A binder for this site on a bacterial barstar (barnase inhibitor) domain-containing protein faces a mixed chemical problem. The largely helical surface sets aromatic and aliphatic side chains among many carboxylates, so covering its nonpolar parts risks stripping water from charged groups.

Target sequence: MATVQLAGDRITDWDSFHTESAQAFGFPDFYGRNMDAWVDCLSYLRDDEGMCRFKLKPKEVLTIEISHSADLHKRLPDLVEDVEFCCTAINDRCEDYGEPPVIELVWK

Starting binder, a 115-residue nanobody (VHH): QLQLVESGGGLVQAGGSMRLSCAASRNIASYYVGWHRQAPGKQRELVAKIFTFLTIYADSVKGRFTISRDNTKNTVYLQMNSLKVEDTAVYYCAAREDGSGYTYWGQGTQVTVSS

The two are predicted to dock like this:
């Protein structure tokens, strides 16, 4: 069981979201700081050559917990929406390869 | 200021197809553009969104709707196939620059799917 936590109260705009993400997931220094890059970096969680600090076993799930999420939803609803849909897109890629979903998003 | 104008809505029979267009008043190559819809008495919901390369879809429309962009025409499209009565709504185009907290909205176009 792998879990990563993002502090929703440290996310005040898109720039801080990418900063908190890069730190929490351990994205490489060349991380593009956009949602295309975010999805790309998280699409290789079960691969030998990953783009973040997590290397999952087969069928293992990364749980992404985002705290203070009610406040985050009020302040940055577009960000919350994008994150939800991007997590779904990552899981859909797994389905395309015949693998179970890899990400569980938890709003706390 | 960016202005967005939706077109292509109207009445269509269930099982039919329709293409919506969102024409922008200036270049939108650096914008994330999405289609939202709002049915009477319901909350507005994201239907599809196109980032630079990534496209995302609501589960209810996957496999039936396709979002695409033509930057030479400053236009984003929503191709809607296999339409259902449940797809009846006002469809809105929304655009946001990468990293911006401000979203521009169009005025909406009505899509009515009859059985």
């Amino acid at each position: 069981m792998a879990t990563v936590q993002l502090a929703g109260d440290r996310i005040t705009d898109w720039d801080s979201f990418h900063t908190e993400s890069a730190q929490a997931f351990g994205f490489p220094d060349f991380y593009g700081r956009n949602m295309d890059a975010w999805v790309d970096c998280l699409s290789y969680l079960r691969d030998d050559e990953g783009m973040c600090r997590f290397k999952l076993k087969p069928k293992e799930v990364l749980t992404i917990e985002i705290s203070h999420s009610a406040d985050l939803h009020k302040r940055l609803p577009d960000l919350v929406e994008d994150v939800e849909f991007c997590c779904t897109a990552i899981n859909d890629r797994c389905e395309d390869y015949g693998e179970p979903p890899v990400i569980e998003l938890v709003w706390k | 200021q960016l202005q967005l104008v939706e077109s292509g809505g109207g009445l269509v029979q269930a099982g039919g197809s329709m293409r919506l267009s969102c024409a922008a008043s200036r270049n939108i190559a650096s914008y994330y553009v999405g289609w939202h819809r709002q049915a009477p008495g319901k909350q507005r919901e994201l239907v599809a969104k196109i980032f630079t390369f990534l496209t995302i879809y609501a589960d209810s429309v996957k496999g039936r709707f396709t979002i695409s962009r033509d930057n030479t025409k400053n236009t984003v499209y929503l191709q809607m196939n296999s339409l259902k009565v449940e797809d009846t709504a006002v469809y809105y185009c929304a655009a946001r620059e990468d990293g911006s907290g401000y979203t521009y909205w169009g005025q909406g176009t009505q899509v009515t799917v009859s059985s």

All structures here are predicted, and the binding outcomes are computed from them rather than measured. Residues are numbered sequentially along each chain, not by an antibody scheme. Each trial makes one or more swaps in the working design, the best binder so far.

Trial 1 assesses Ala58→Tyr/Arg96→Tyr/Ser100→Trp, and the variant is predicted to fall far short of the starting design. Before the swaps, Arg96 in CDR3 lies against target Trp14 and forms a salt bridge with target Asp82, while the binder's Ala58 and Ser100 make only glancing contact. The variant cannot be placed reliably on the target, and the loss cannot be assigned to one swap.

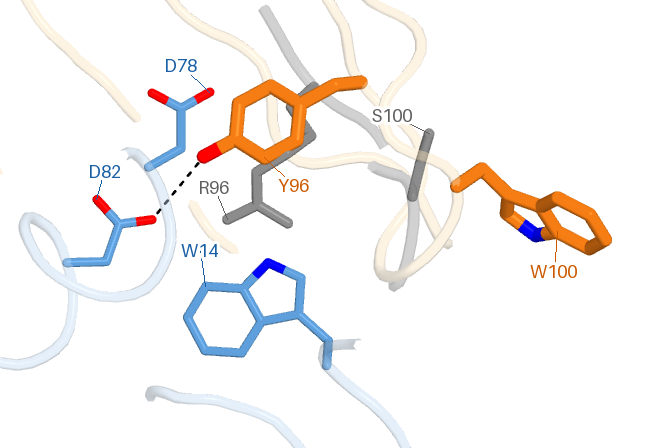
Arg96→Tyr and Ser100→Trp, with old side chains in gray, new ones in orange, and target Trp14, Asp78 and Asp82 in blue. These views use one predicted model apiece and draw its polar contacts as dashes; the description keeps to bonds found in a majority of the models.

What Arg96→Tyr alone does in trial 2 is greatly reduce predicted binding. Again no dependable pose emerges, so this swap could account for the previous loss. Tyrosine offers a flat surface for target Trp14 but no positive charge for target Asp82, which suggests that the salt bridge matters.

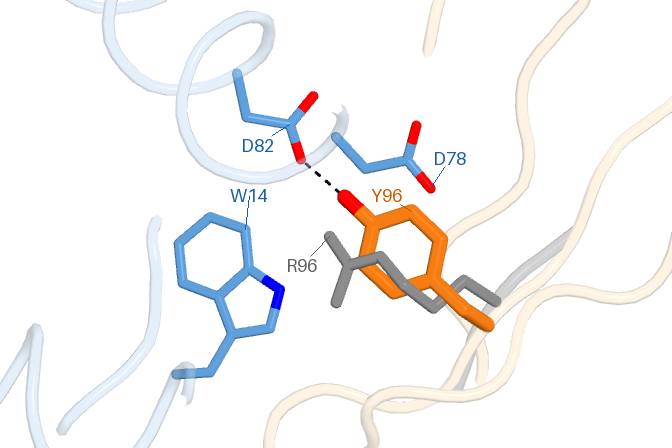
Arg96→Tyr beside target Trp14, Asp78 and Asp82.

In trial 3, modelling suggests that Phe51→Trp/Ala58→Lys/Gly99→Phe severely hinders recognition of the target. Of the residues replaced, only Phe51 in CDR2 is well engaged, resting against target Met35, Asp82 and Cys86. A larger indole may crowd that spot, but the variant's placement is uncertain and the other swaps may contribute.

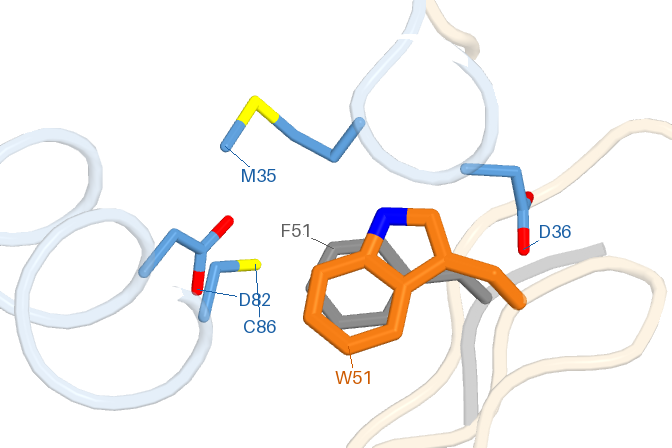
Phe51→Trp beside target Met35, Asp36, Asp82 and Cys86.

The verdict on Gly101→Ser in trial 4 is essentially unchanged predicted binding. Neither glycine nor serine makes lasting contact with the target from this CDR3 position, and the swap is not kept.

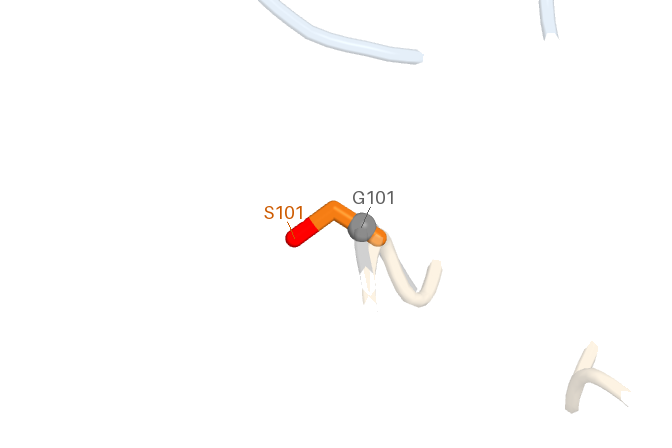
Gly101→Ser, with no target residue near enough to be drawn.

With Phe51→His in trial 5, the binder is expected to hold the target more loosely. The phenyl ring that meets target Met35, Asp82 and Cys86 gives way to a smaller, more polar imidazole, and the pose becomes unreliable. The methionine and cysteine probably prefer a nonpolar neighbour.

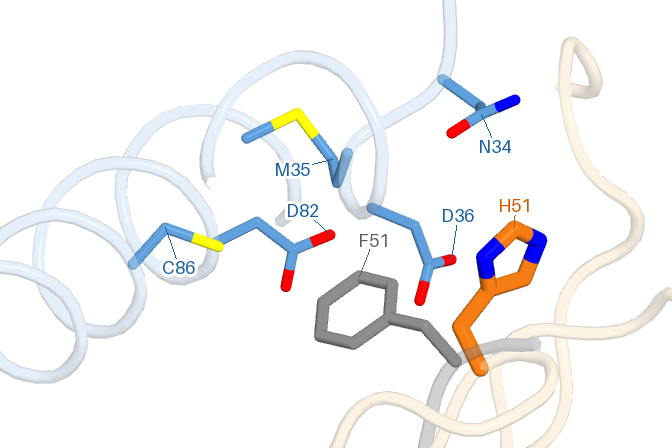
Phe51→His, laid onto the earlier design's pose, with target Asn34, Met35, Asp36, Asp82 and Cys86.

Judged against the working design, Phe51→Leu/Ser100→Gly/Tyr102→Glu in trial 6 confers improved predicted binding. Leu51 only brushes target Met35, Asp36 and Cys86, a lighter contact than phenylalanine makes. Position 100 still grazes target Trp14, and position 102 still has no steady partner. Elsewhere, binder Tyr32 gains packing and hydrogen bonds with target Asp36, while binder Leu54 loses its backbone hydrogen bond to that residue. The benefit may be indirect, and this trial cannot apportion it. All three swaps enter the working design.

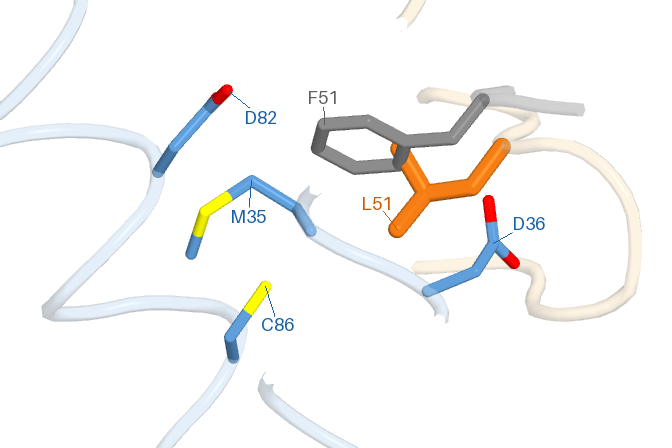
Phe51→Leu beside target Met35, Asp36, Asp82 and Cys86.

Trial 7 assesses Tyr32→Phe/Thr52→Leu/Phe53→Asp, and the variant is predicted to perform like the working design. The original residues all hydrogen-bond to target Asp36. In a shifted pose, Phe32 instead lies against target Met35, Asp82 and Phe85, Leu52 rests on target Asp36, and Asp53 forms a salt bridge with target Arg93. More of CDR2 gathers on target Phe85, but the binder's framework residues His36 and Leu46 lose their contacts. Gains and losses appear to cancel, and the swaps are set aside.

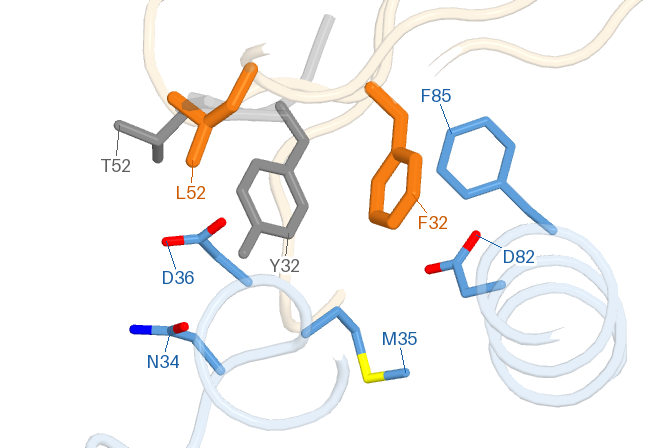
Tyr32→Phe and Thr52→Leu with target Asn34, Met35, Asp36, Asp82 and Phe85.

The effect of Gly100→Ser in trial 8 is to reduce predicted binding sharply. Both residues merely graze target Trp14, so the contacts do not explain the drop. This reversal isolates one swap from trial 6 and indicates that Gly100 matters, perhaps because glycine permits a CDR3 backbone shape that serine disfavors.

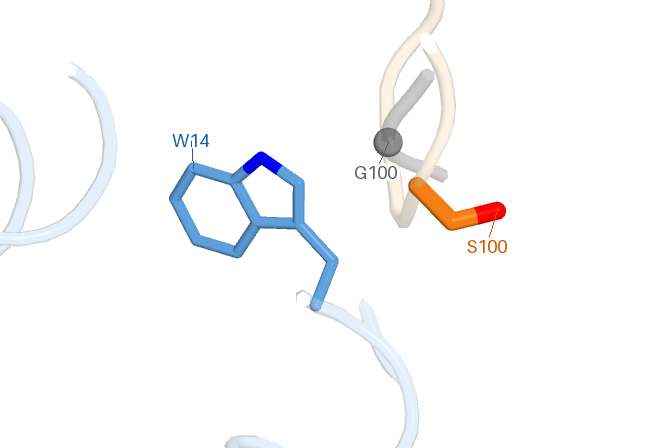
Gly100→Ser beside target Trp14.

In trial 9, the model suggests that Phe53→Lys/Asp98→His/Gly99→Glu strongly hinders recognition. Lys53 lacks the backbone hydrogen bond that Phe53 makes to target Asp36. Before and after, position 98 lightly touches target Asn34 and Met35, and position 99 skims target Trp14 and Arg33. The lost bond may contribute, but every swap also alters charge, and their effects cannot be separated.

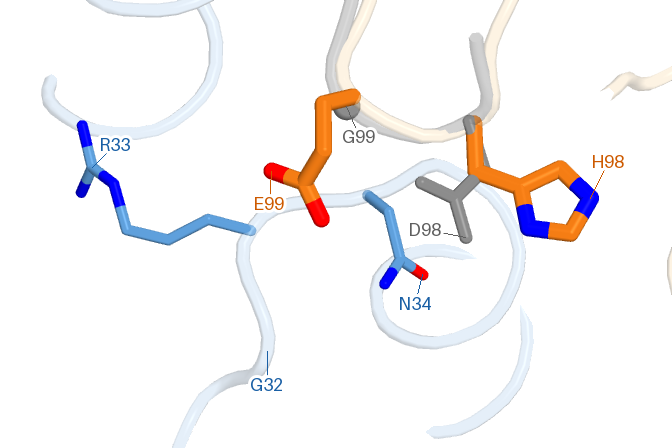
Asp98→His and Gly99→Glu with target Gly32, Arg33 and Asn34.

The verdict on Ile56→Ala in trial 10 is much weaker predicted binding. Ile56 sits against target Phe85, and alanine still reaches that ring as well as target Thr88. Binder Lys49 gains contact with the ring while binder Leu46 loses it, and the backbone hydrogen bond from binder Phe53 to target Asp36 disappears. The larger side chain probably buries more nonpolar surface and helps keep its neighbours seated.

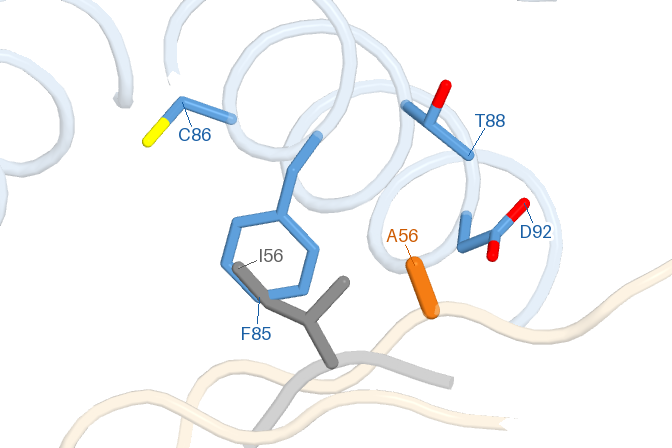
Ile56→Ala beside target Phe85, Cys86, Thr88 and Asp92.

Once Leu51→Ile/Phe53→Met/Gly99→Tyr is introduced in trial 11, the binder is predicted to bind far more loosely. In the working design, Leu51 and Gly99 touch the target only lightly, and Phe53 bonds to target Asp36 through its backbone. The variant has no trustworthy pose. Branching near the backbone at 51 or bulk at 99 could distort the loops, but neither is tested alone.

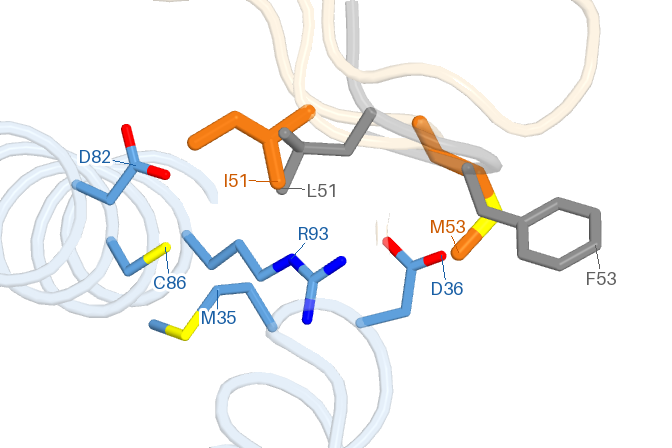
Leu51→Ile and Phe53→Met with target Met35, Asp36, Asp82, Cys86 and Arg93.

Compared with the working design, Tyr32→Phe/Thr52→Gly/Ile56→Leu in trial 12 confers diminished predicted binding. Positions 32 and 52 give up their hydrogen bonds to target Asp36. Phe32 settles against target Met35, Asp82 and Phe85, Gly52 keeps only faint contact, and Leu56 meets target Phe85 and Thr88. As in trial 7, the pose moves and binder His36 and Leu46 disengage. Here no salt bridge to target Arg93 forms, and new packing by binder Lys49, Leu54 and Arg96 apparently fails to compensate.

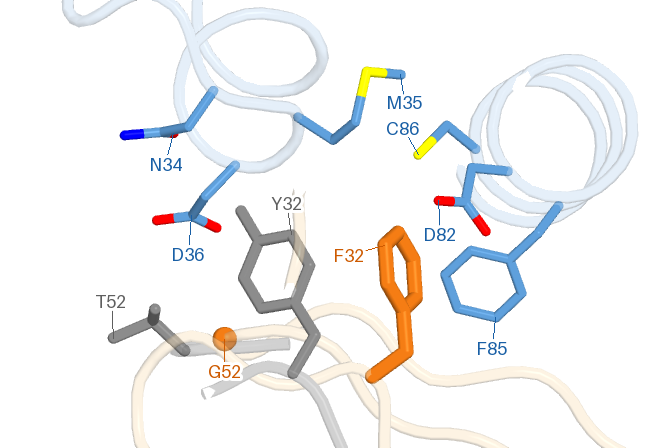
Tyr32→Phe and Thr52→Gly with target Met35, Asp36, Asp82 and Phe85.

Trial 13 assesses Arg96→Lys, and the variant is predicted to underperform the working design by a wide margin. Lysine keeps the positive charge, yet no reliable pose remains. Charge alone therefore seems insufficient. Arginine's flat guanidinium group can lie against target Trp14 while donating hydrogen bonds to target Asp82, a combination that lysine's amine reproduces poorly.

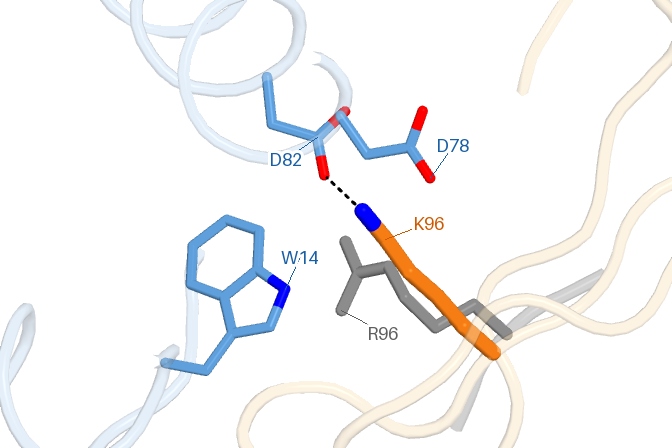
Arg96→Lys beside target Trp14, Asp78 and Asp82.

What Thr52→Leu/Asp98→Ser/Gly100→Ser does in trial 14 is lower predicted binding steeply. The swaps remove the threonine hydroxyl that bonds to target Asp36 and alter two CDR3 residues with only marginal contacts, leaving the binder's placement unresolved. Ser100 is already very costly alone in trial 8, so this result says little about its companions.

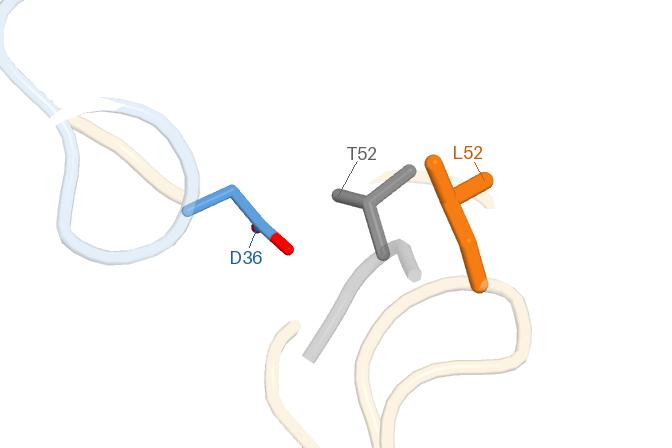
Thr52→Leu, laid onto the earlier design's pose, with target Asp36.

In trial 15, modelling suggests that Arg96→Leu greatly impairs recognition. Leucine could offer nonpolar surface to target Trp14 but cannot pair with target Asp82, and no convincing complex forms. Together with tyrosine and lysine, it suggests that this position needs arginine's shape and charge at once.

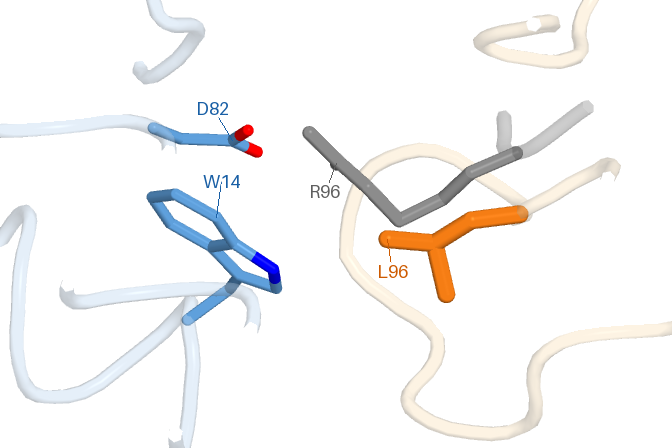
Arg96→Leu beside target Trp14 and Asp82.

The verdict on Phe53→Asp in trial 16 is improved predicted binding. Position 53 trades its backbone hydrogen bond to target Asp36 for a salt bridge with target Arg93, although the two aspartates now lie close together. The pose shifts, so that binder Tyr32 loses its hydrogen bonds to target Met35 and Asp36 and leans on target Asp82 and Phe85. Binder Lys49 also reaches that phenyl ring. The ion pair and added packing plausibly outweigh the repulsion and lost bonds, and Asp53 joins the working design.

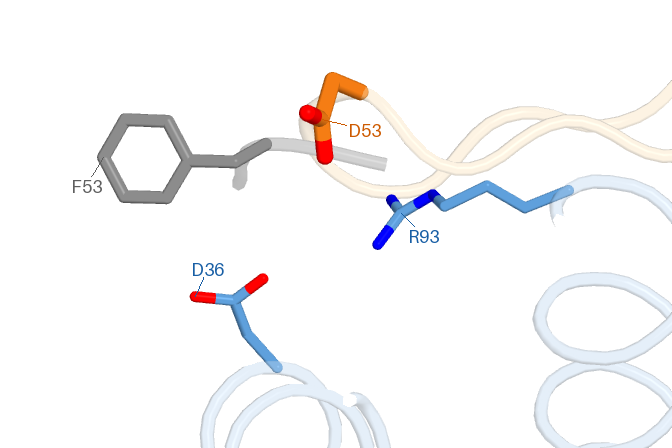
Phe53→Asp beside target Asp36 and Arg93.

With Ile56→Thr/Asp98→Ser/Gly100→Ser in trial 17, the binder is expected to bind much more loosely. In the working design, Ile56 now spans target Phe85, Thr88 and Ala89, and Asp98 hydrogen-bonds to the backbone of target Met35. The variant cannot be positioned with confidence. Threonine brings a hydroxyl to a mostly nonpolar patch, but the previously harmful Ser100 is also present, so the cause remains open.

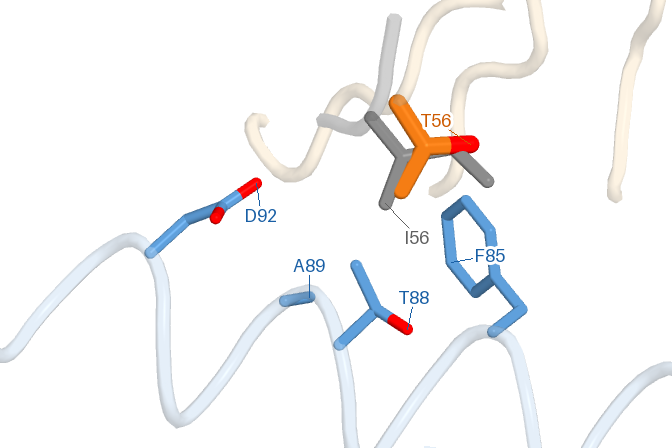
Ile56→Thr beside target Phe85, Thr88, Ala89 and Asp92.

Judged against the working design, Asp98→Ser alone in trial 18 confers greatly diminished predicted binding. Asp98 both rests against target Met35 and bonds to its backbone, whereas serine holds no lasting contact. Binder Leu51 also loses its packing on that methionine. The aspartate appears to anchor CDR3 well enough to offset the like charge of nearby target Asp82.

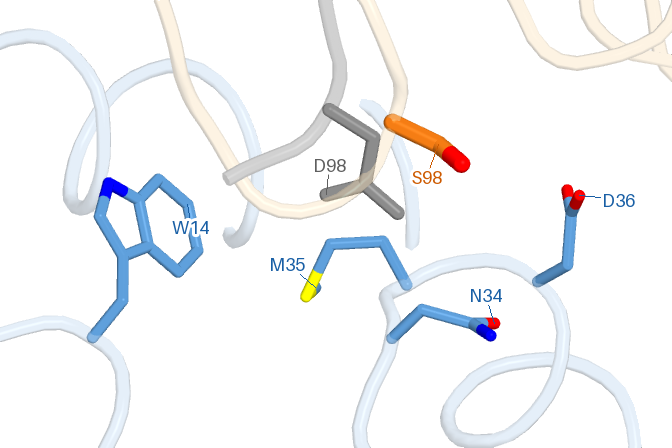
Asp98→Ser beside target Trp14, Asn34, Met35 and Asp36.

Trial 19 assesses Leu51→Phe, and the variant is predicted to outperform the working design. Leucine contacts target Met35 and Phe85, and phenylalanine keeps both while adding target Asp36. The broader ring probably fills this space better, even though binder Tyr32 leaves target Met35 and binder Thr52 loses a hydrogen bond to target Asp36. The swap is kept. Because the pose has shifted since trial 6, this result does not settle what leucine contributes in that trial.

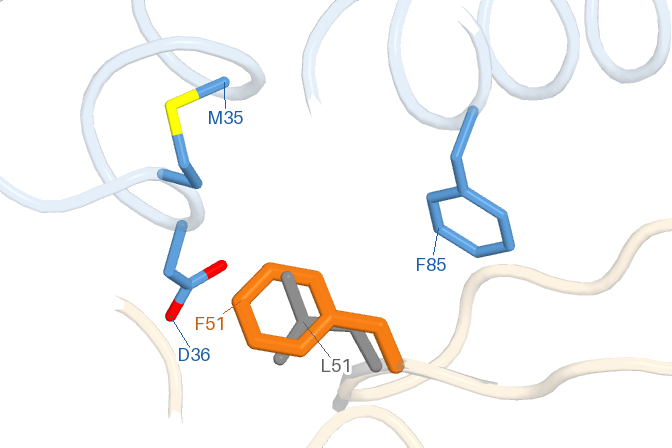
Leu51→Phe beside target Met35, Asp36 and Phe85.

The design from trial 19 is the best overall. It differs from the start by Phe53→Asp/Ser100→Gly/Tyr102→Glu and is predicted to bind far better, through a confidently modelled interface.

Final sequence: QLQLVESGGGLVQAGGSMRLSCAASRNIASYYVGWHRQAPGKQRELVAKIFTDLTIYADSVKGRFTISRDNTKNTVYLQMNSLKVEDTAVYYCAAREDGGGETYWGQGTQVTVSS

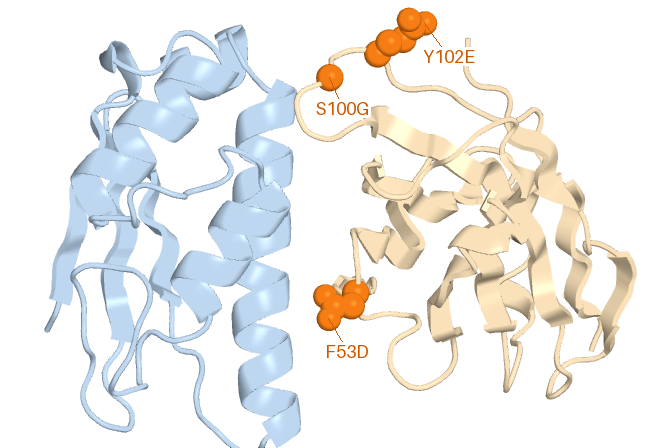
The whole final complex, with the target in pale blue, the binder in pale orange and side chains that differ from the start as orange spheres.

The predictions favor a binder that covers the target's nonpolar patch, formed by Met35, Val39, Phe85 and Ala89, mainly with CDR2. In the final pose this means a phenyl ring at binder position 51, leucine at 54 and a bulky aliphatic residue such as isoleucine at 56, supported by Tyr32 and Thr52. Around this patch, binder Arg96 pairs with target Asp78 and Asp82, and binder Lys49 with target Glu81. Despite the site's acidity, aspartate is favored at binder position 98, where it meets the target backbone, and at 53, although the bridge to target Arg93 seen in trial 16 is not among the final design's main contacts. Glycine is preferred at 100, while Glu102 is never tested alone.

The swaps to avoid, according to the same predictions, are replacing Arg96 (even with lysine), shrinking Ile56 to alanine, placing histidine at 51, and putting serine at 98 or 100.